# Side-chain replacements in an antibody against a DUF2007 domain

The target was a DUF2007 domain-containing protein from Verrucomicrobiota: MDRVTVFTAFNPVQAQIVSTRLQTAGLDATVEGEAAALSMEGYSLATGGIRVQVPSTQEDEARRLIESDEENES

The starting Fv, with heavy (HC) and light (LC) chains each numbered sequentially, was: VH: EVQLVESGGGLVQPGGSLRLSCAASGFTIDDYITHWVRQAPGKGLEWVAKIFIKYGEIYYADSVKGRFTISADTSKNTAYLQMNSLRAEDTAVYYCSRNPGYYYLWYLEYWGQGTLVTVSS VL: DIQMTQSPSSLSASVGDRVTITCRASQDIGGELAWYQQKPGKAPKLLIYSGTRLQSGVPSRFSGSRSGTDFTLTISSLQPEDFATYYCQQYYSQIPYTFGQGTKVEIK

Modelled complex:
Amino acid sequence: MDRVTVFTAFNPVQAQIVSTRLQTAGLDATVEGEAAALSMEGYSLATGGIRVQVPSTQEDEARRLIESDEENES
Amino acid sequence: EVQLVESGGGLVQPGGSLRLSCAASGFTIDDYITHWVRQAPGKGLEWVAKIFIKYGEIYYADSVKGRFTISADTSKNTAYLQMNSLRAEDTAVYYCSRNPGYYYLWYLEYWGQGTLVTVSS
Amino acid sequence: DIQMTQSPSSLSASVGDRVTITCRASQDIGGELAWYQQKPGKAPKLLIYSGTRLQSGVPSRFSGSRSGTDFTLTISSLQPEDFATYYCQQYYSQIPYTFGQGTKVEIK
């Protein structure tokens, strides 16, 4: 099953917040690149950041949930 | 509205220098990644450099490392590409571009119109 | 570096034709692929992001699809304004970003 990136974060806290929200909604969300977060900075743009991925079959629902949260924040 | 306007291109001899500017409006460059992408006449697109001011991240393509320097002046909302030791193969239209900002997705959503750099004897 | 193999390098088509352009990544890129349209003398314009998602303001005759590392841009019914060069670009590895070589779509 293809996995698709639906969110990229600069630090593990952001990635975990998004991943946990998707998991709470019943989606198979995983975080890729978290190991690079061991430094004080937590990540590097050289690697594309810390990725939250879902199965491609869940992409639309995941994006709706992520987009809904951004619309509600100032 | 989001706009990016490049300037500073021109004709320069090999070994010479130029500084390109990317003036941004409709957003604050601090919060976005600003990229330089170039296109040699009749050729495809080549990524050159990027800067993310918020995290202090600066990166270059191998073809320009040591010769080009990307920087920004947040008070002028402008990014720069200082190009030194120019070579004929640096001849191209230089575009600046920006990511979308939300979702932290890194495709190049906005592009300027480009500025031509010609390196010729 | 991630290699993006784009094909064909050029094609000729008539208004109304269905056009497909393919792009293959040398490794898994998590769907992190964009398609751009470029007309002569103009900057590239984003059409598709995340492999399959249509950018706001882009006509619905444009679509993207993915199977593993194979990506396809489709124009369902070619219009006169669609004669342009098309580029794919991976944004999975940001150093460097890499582009396909381009596909020139010409009037038949």

Every structure and outcome here was a computational prediction rather than a laboratory measurement.

## 1. HC Y103H and LC G30N

HC Y103, in CDR-H3, packed against target helix residues I66, E67 and E70, hydrogen-bonding to E67. LC G30, in CDR-L1, paired its backbone with target strand residue T5. With both replaced, interaction was predicted to be disfavoured, so the starting design remained the template. H103 reached target F7 and E70 but left I66 and E67, a loss that N30's new hydrogen bond to target E32 perhaps could not offset.

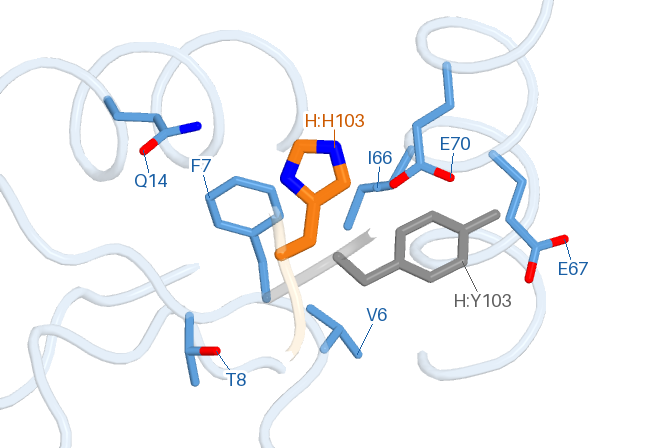
HC Y103H near target F7, I66, E67 and E70, with the old side chain gray, the new one orange and target residues blue. Here and below, any dashes link polar atoms that lie close in one sampled model; some don't hold up in repeat predictions, and the text doesn't count them.

## 2. HC Y104H

HC Y104 lay against target strand residues F7 and T8. Introducing histidine impaired predicted binding. H104 exchanged that packing for a hydrogen bond to target E70, suggesting that the larger, less polar ring suited this surface better.

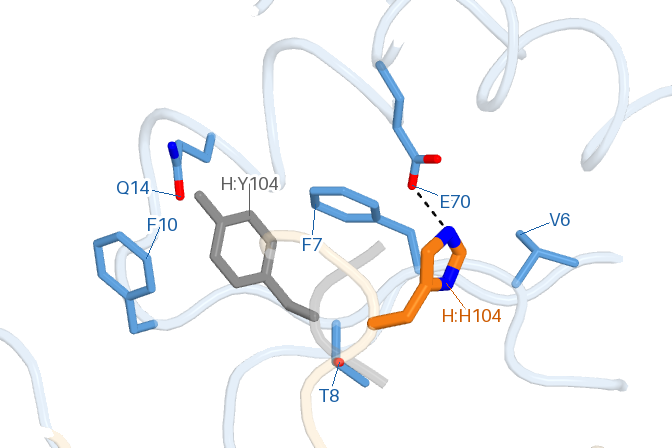
HC Y104H near target F7, T8 and E70.

## 3. HC Y55M

HC Y55, in CDR-H2, touched target loop residues F10 and Y43. The variant's predicted engagement remained steady, and the template stood. M55 retained only F10, apparently the more important hydrophobic partner.

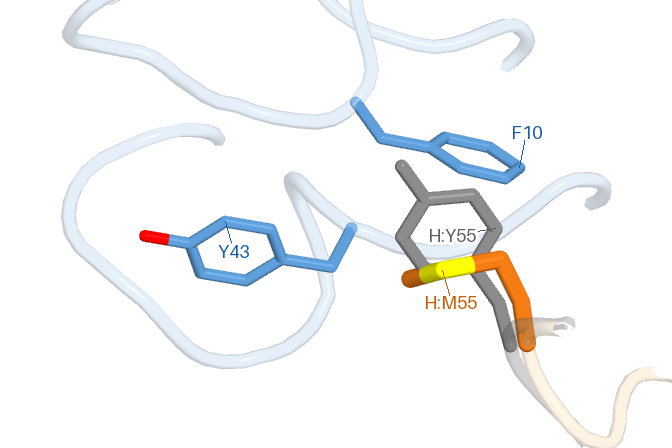
HC Y55M beside target F10 and Y43.

## 4. HC Y103W and LC S50R

HC Y103 rested on the target helix, and LC S50, in CDR-L2, hydrogen-bonded to target R63. After both replacements, the complex was expected to form far less readily. No reliable pose emerged. Tryptophan's bulk or repulsion between arginines were possible causes, but neither was isolated.

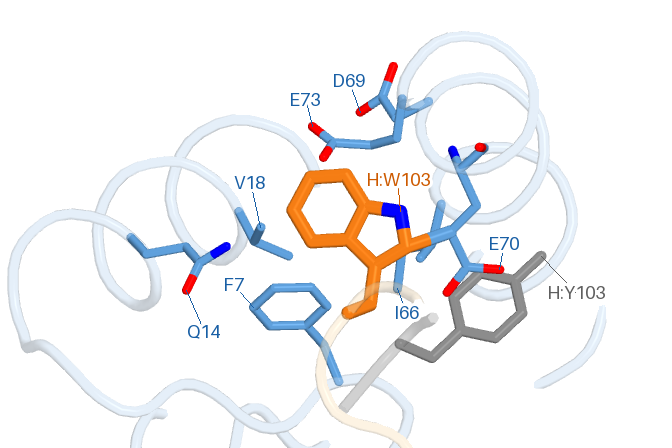
HC Y103W near target F7, Q14, I66 and E70.

## 5. HC Y102E and LC Q94D

HC Y102 contacted target E70, while LC Q94, in CDR-L3, contacted target loop residue G48. In the model, this variant bound about as favourably as the template, which was retained. E102 found no lasting partner and D94 only grazed the loop, so both original contacts seemed dispensable.

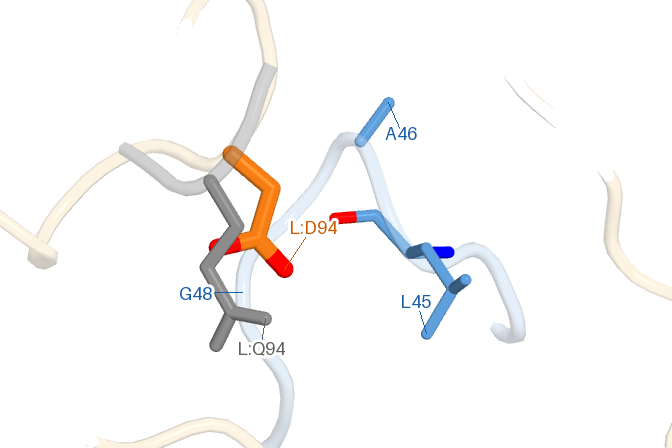
LC Q94D beside target L45, A46 and G48.

## 6. LC G30F

LC G30 met target T5 through its backbone alone. With phenylalanine there, interaction was predicted to be favoured, and this variant became the template. F30 preserved the backbone hydrogen bond and added packing against target strand residues R3 and Q53. Its ring probably covered the nonpolar stretches of these long side chains, which glycine had left exposed.

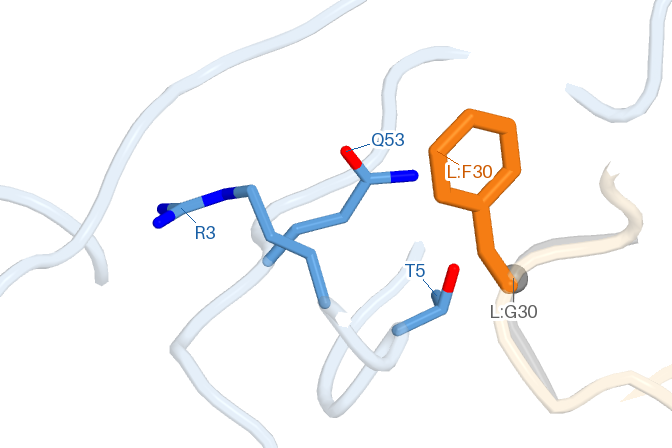
LC G30F beside target R3, T5 and Q53.

## 7. HC W106R and LC F30N

HC W106, in CDR-H3, touched target T8, F10, L45 and G48, also hydrogen-bonding to the G48 backbone. LC F30 covered target R3 and Q53. Replacing both severely impaired predicted binding, leaving no trustworthy pose. Exchanging two aromatics for charged or polar groups plausibly removed too much nonpolar contact.

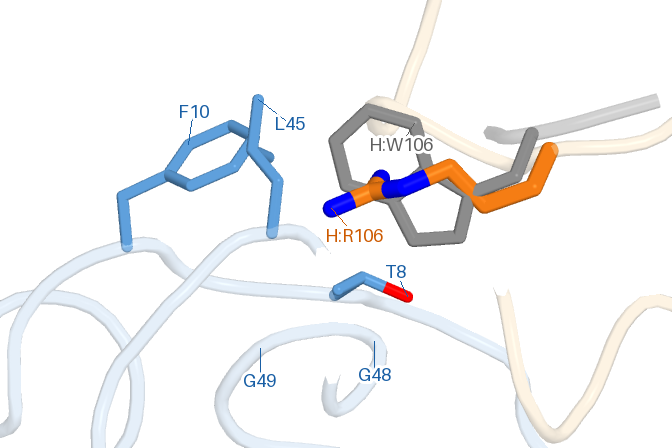
HC W106R near target T8, F10, L45 and G48.

## 8. HC Y104T and LC T52P

HC Y104 packed against target T8, and LC T52, in CDR-L2, brushed target E59. The variant's modelled engagement faded sharply. T104 made no persistent contact, and although P52 still brushed E59, LC R53 shifted a salt bridge from target D60 to E67. Either the missing ring or proline's backbone constraint could have disturbed the fit.

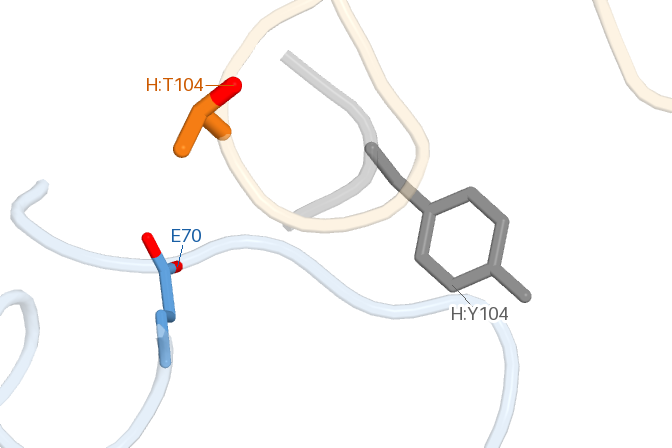
HC Y104T near target E70, with the old binder superimposed on the new pose.

## 9. HC Y59M and LC F30L

HC Y59, in CDR-H2, lay against target loop residues L45 and A46, and LC F30 against target R3 and Q53. With these replacements, the complex was expected to form much less readily. M59 kept only L45, while L30 merely skimmed the strands. Hydrophobicity alone seemed insufficient to stand in for at least one of the rings.

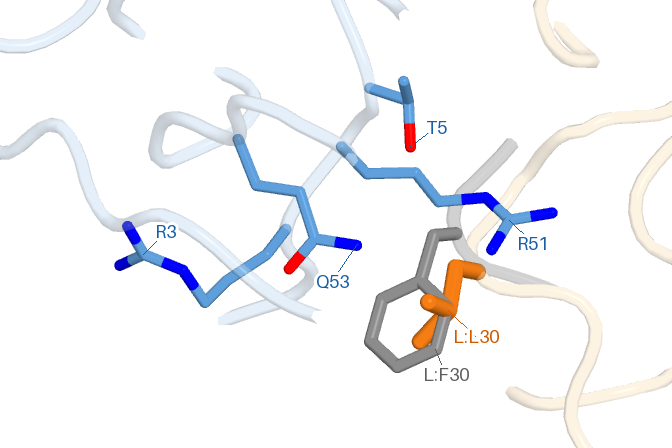
LC F30L near target R3, T5, R51 and Q53.

## 10. LC F30S and LC Q94S

LC F30 covered target R3 and Q53, and LC Q94 touched target G48. The modelled variant bound less favourably than the template. S30 hydrogen-bonded to Q53 and S94 to the target L45 backbone. These bonds, which compete with water, probably did not repay the lost packing.

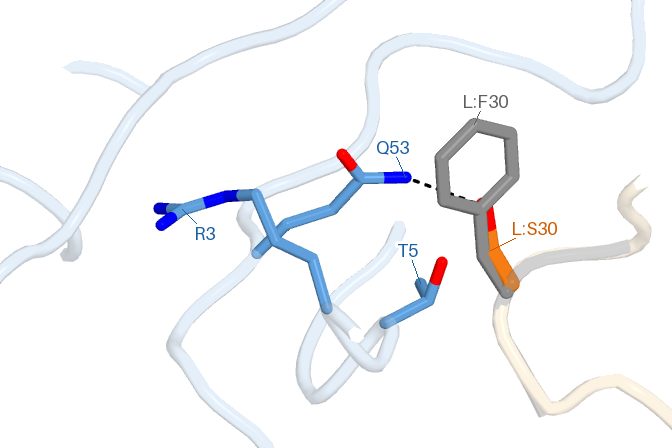
LC F30S beside target R3, T5 and Q53.

## 11. HC F52W and HC E57M

In CDR-H2, HC F52 contacted target F10 and L45, and HC E57 contacted L45. Interaction was predicted to be essentially unaffected by the pair, so neither was kept. W52 touched only F10 while M57 reached both, apparently redistributing similar hydrophobic coverage.

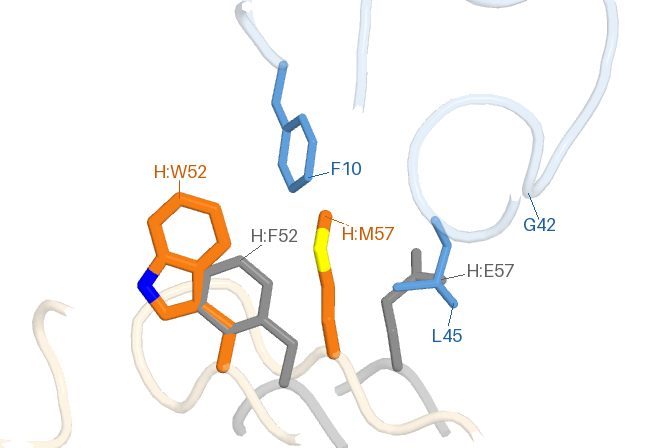
HC F52W and E57M near target F10 and L45.

## 12. HC Y103F

In the template, HC Y103 packed against target F7 and I66, hydrogen-bonding to the backbones of T8 and I66. Removing its hydroxyl did not appreciably alter predicted binding, and tyrosine stayed. F103 lay against target F7 and E70 without those bonds, suggesting that the ring mattered more.

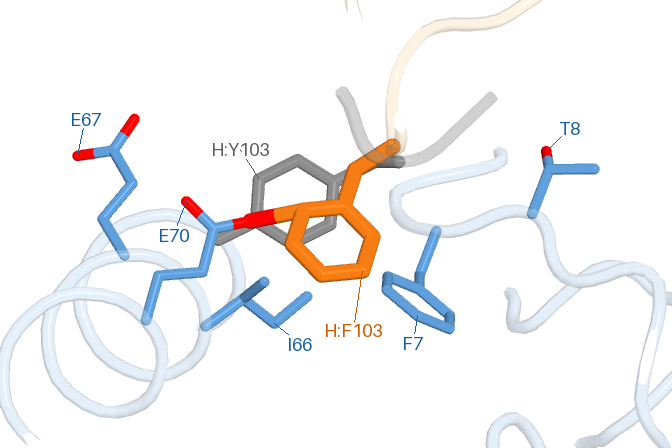
HC Y103F near target F7, T8, I66 and E70.

## 13. HC Y55F

HC Y55 rested on target F10. With phenylalanine, modelled engagement held steady, and the template was unchanged. F55 preserved the contact, implying, as methionine had, that a sizeable nonpolar group sufficed in this setting.

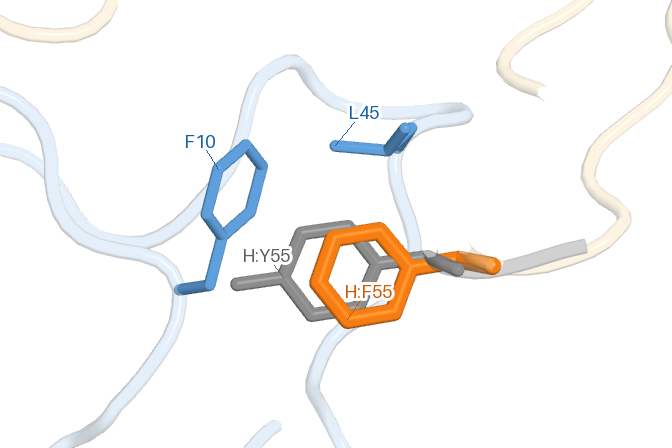
HC Y55F near target F10 and L45.

## 14. HC Y59N and LC E32I

HC Y59 touched target L45 and A46. LC E32, in CDR-L1, hydrogen-bonded to target T5 and formed a salt bridge with strand residue R51. The doubly replaced binder was expected to form its complex far less readily. No dependable pose was found. Isoleucine could supply neither polar interaction, though losing the tyrosine may also have contributed.

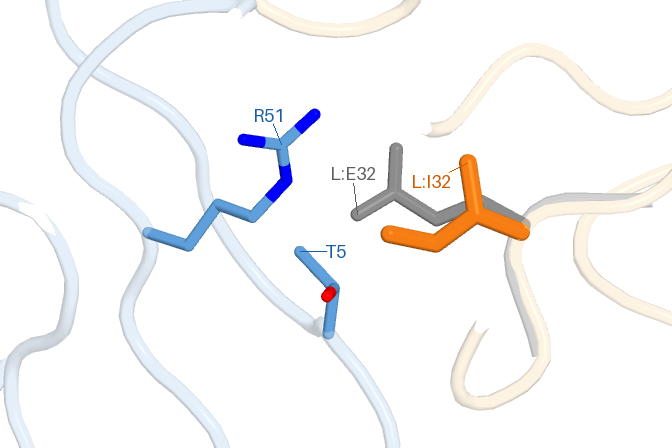
LC E32I near target T5 and R51, with the variant superimposed on the earlier design's pose.

## 15. HC F52I and LC E32Q

HC F52 packed against target F10 and L45, while LC E32 engaged target T5 and R51. In the model, the variant bound less favourably than the template. I52 retained both partners, and Q32 hydrogen-bonded to T5 and R51 but lacked the salt bridge. Lost charge pairing was a plausible explanation, although the smaller I52 could not be excluded.

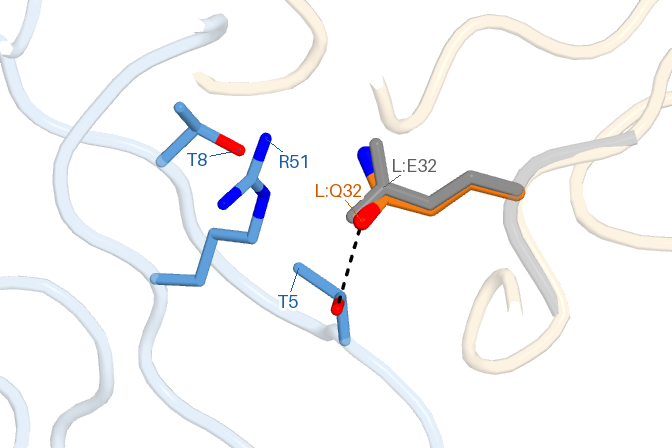
LC E32Q near target T5, T8 and R51.

## 16. HC E57Q and HC W106I

HC E57 touched target L45, and HC W106 spanned target T8, F10, L45 and G48. With both replaced, interaction was predicted to be favoured, making this variant the template. Q57 moved onto F10, and I106 kept T8 and F10. HC Y103 also reached F10, and both it and HC Y55 gained hydrogen bonds to target helix residue Q14. The smaller isoleucine and neutral glutamine may have let the loops settle around F10, but their contributions were not separated.

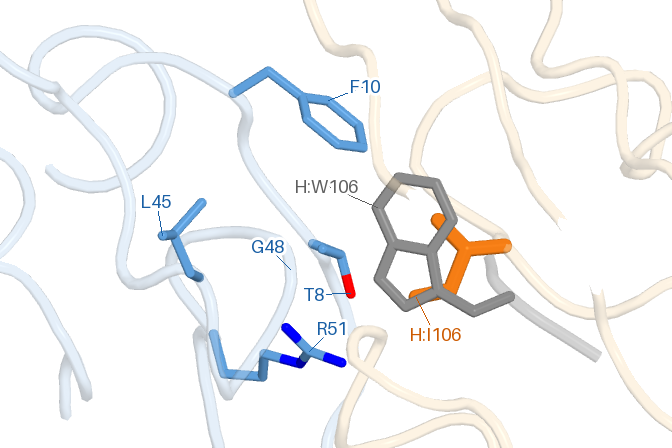
HC W106I near target T8, F10, L45 and G48.

## 17. HC Y55G and LC Y91F

HC Y55 now packed against target F10 and hydrogen-bonded to Q14. LC Y91, in CDR-L3, bonded to target R51 through its backbone. Together the replacements impaired predicted binding and were discarded. F91 kept its bond, whereas G55 had no stable contact and HC Y103 lost Q14. The missing side chain at HC 55 was therefore the likelier cause.

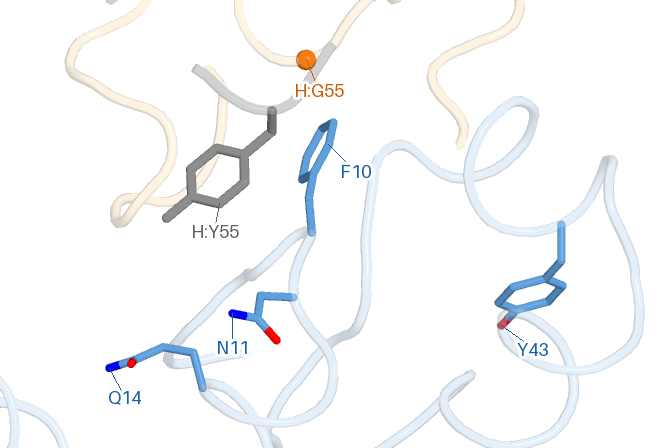
HC Y55G near target F10, N11, Q14 and Y43.

## What the predictions favoured

Variant 16, carrying LC G30F, HC E57Q and HC W106I, was the best overall. It was predicted to bind far better than the starting design, with moderate confidence in its interface.

Its sequence was: VH: EVQLVESGGGLVQPGGSLRLSCAASGFTIDDYITHWVRQAPGKGLEWVAKIFIKYGQIYYADSVKGRFTISADTSKNTAYLQMNSLRAEDTAVYYCSRNPGYYYLIYLEYWGQGTLVTVSS VL: DIQMTQSPSSLSASVGDRVTITCRASQDIFGELAWYQQKPGKAPKLLIYSGTRLQSGVPSRFSGSRSGTDFTLTISSLQPEDFATYYCQQYYSQIPYTFGQGTKVEIK

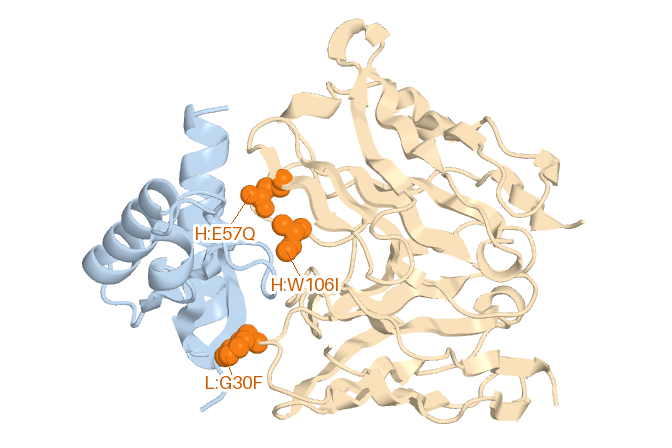
The final complex, with the target pale blue, the binder pale orange and side chains differing from the start as orange spheres.

On the target's strands, the predictions favoured an aromatic ring at LC 30 over R3 and Q53, the only improvement traced to a single replacement. They also appeared to favour an acid at LC 32, facing T5 and R51. LC R53 and R66 formed salt bridges with target E59, D60 and D2, though neither arginine was varied.

Around target F7, T8 and F10, the models favoured nonpolar coverage: six-membered rings at HC 103 and 104, substantial side chains at HC 52 and 55, and isoleucine at HC 106 together with glutamine at HC 57. In that final arrangement, the tyrosines at HC 55 and 103 also hydrogen-bonded to target Q14. HC 102 and LC 94 seemed more tolerant.

The changes to avoid, inferred mostly from paired replacements, were shrinking the rings at LC 30, HC 59 or HC 104, removing the side chain at HC 55, and neutralizing LC 32. Trading established packing for a new hydrogen bond repeatedly accompanied weaker predicted binding.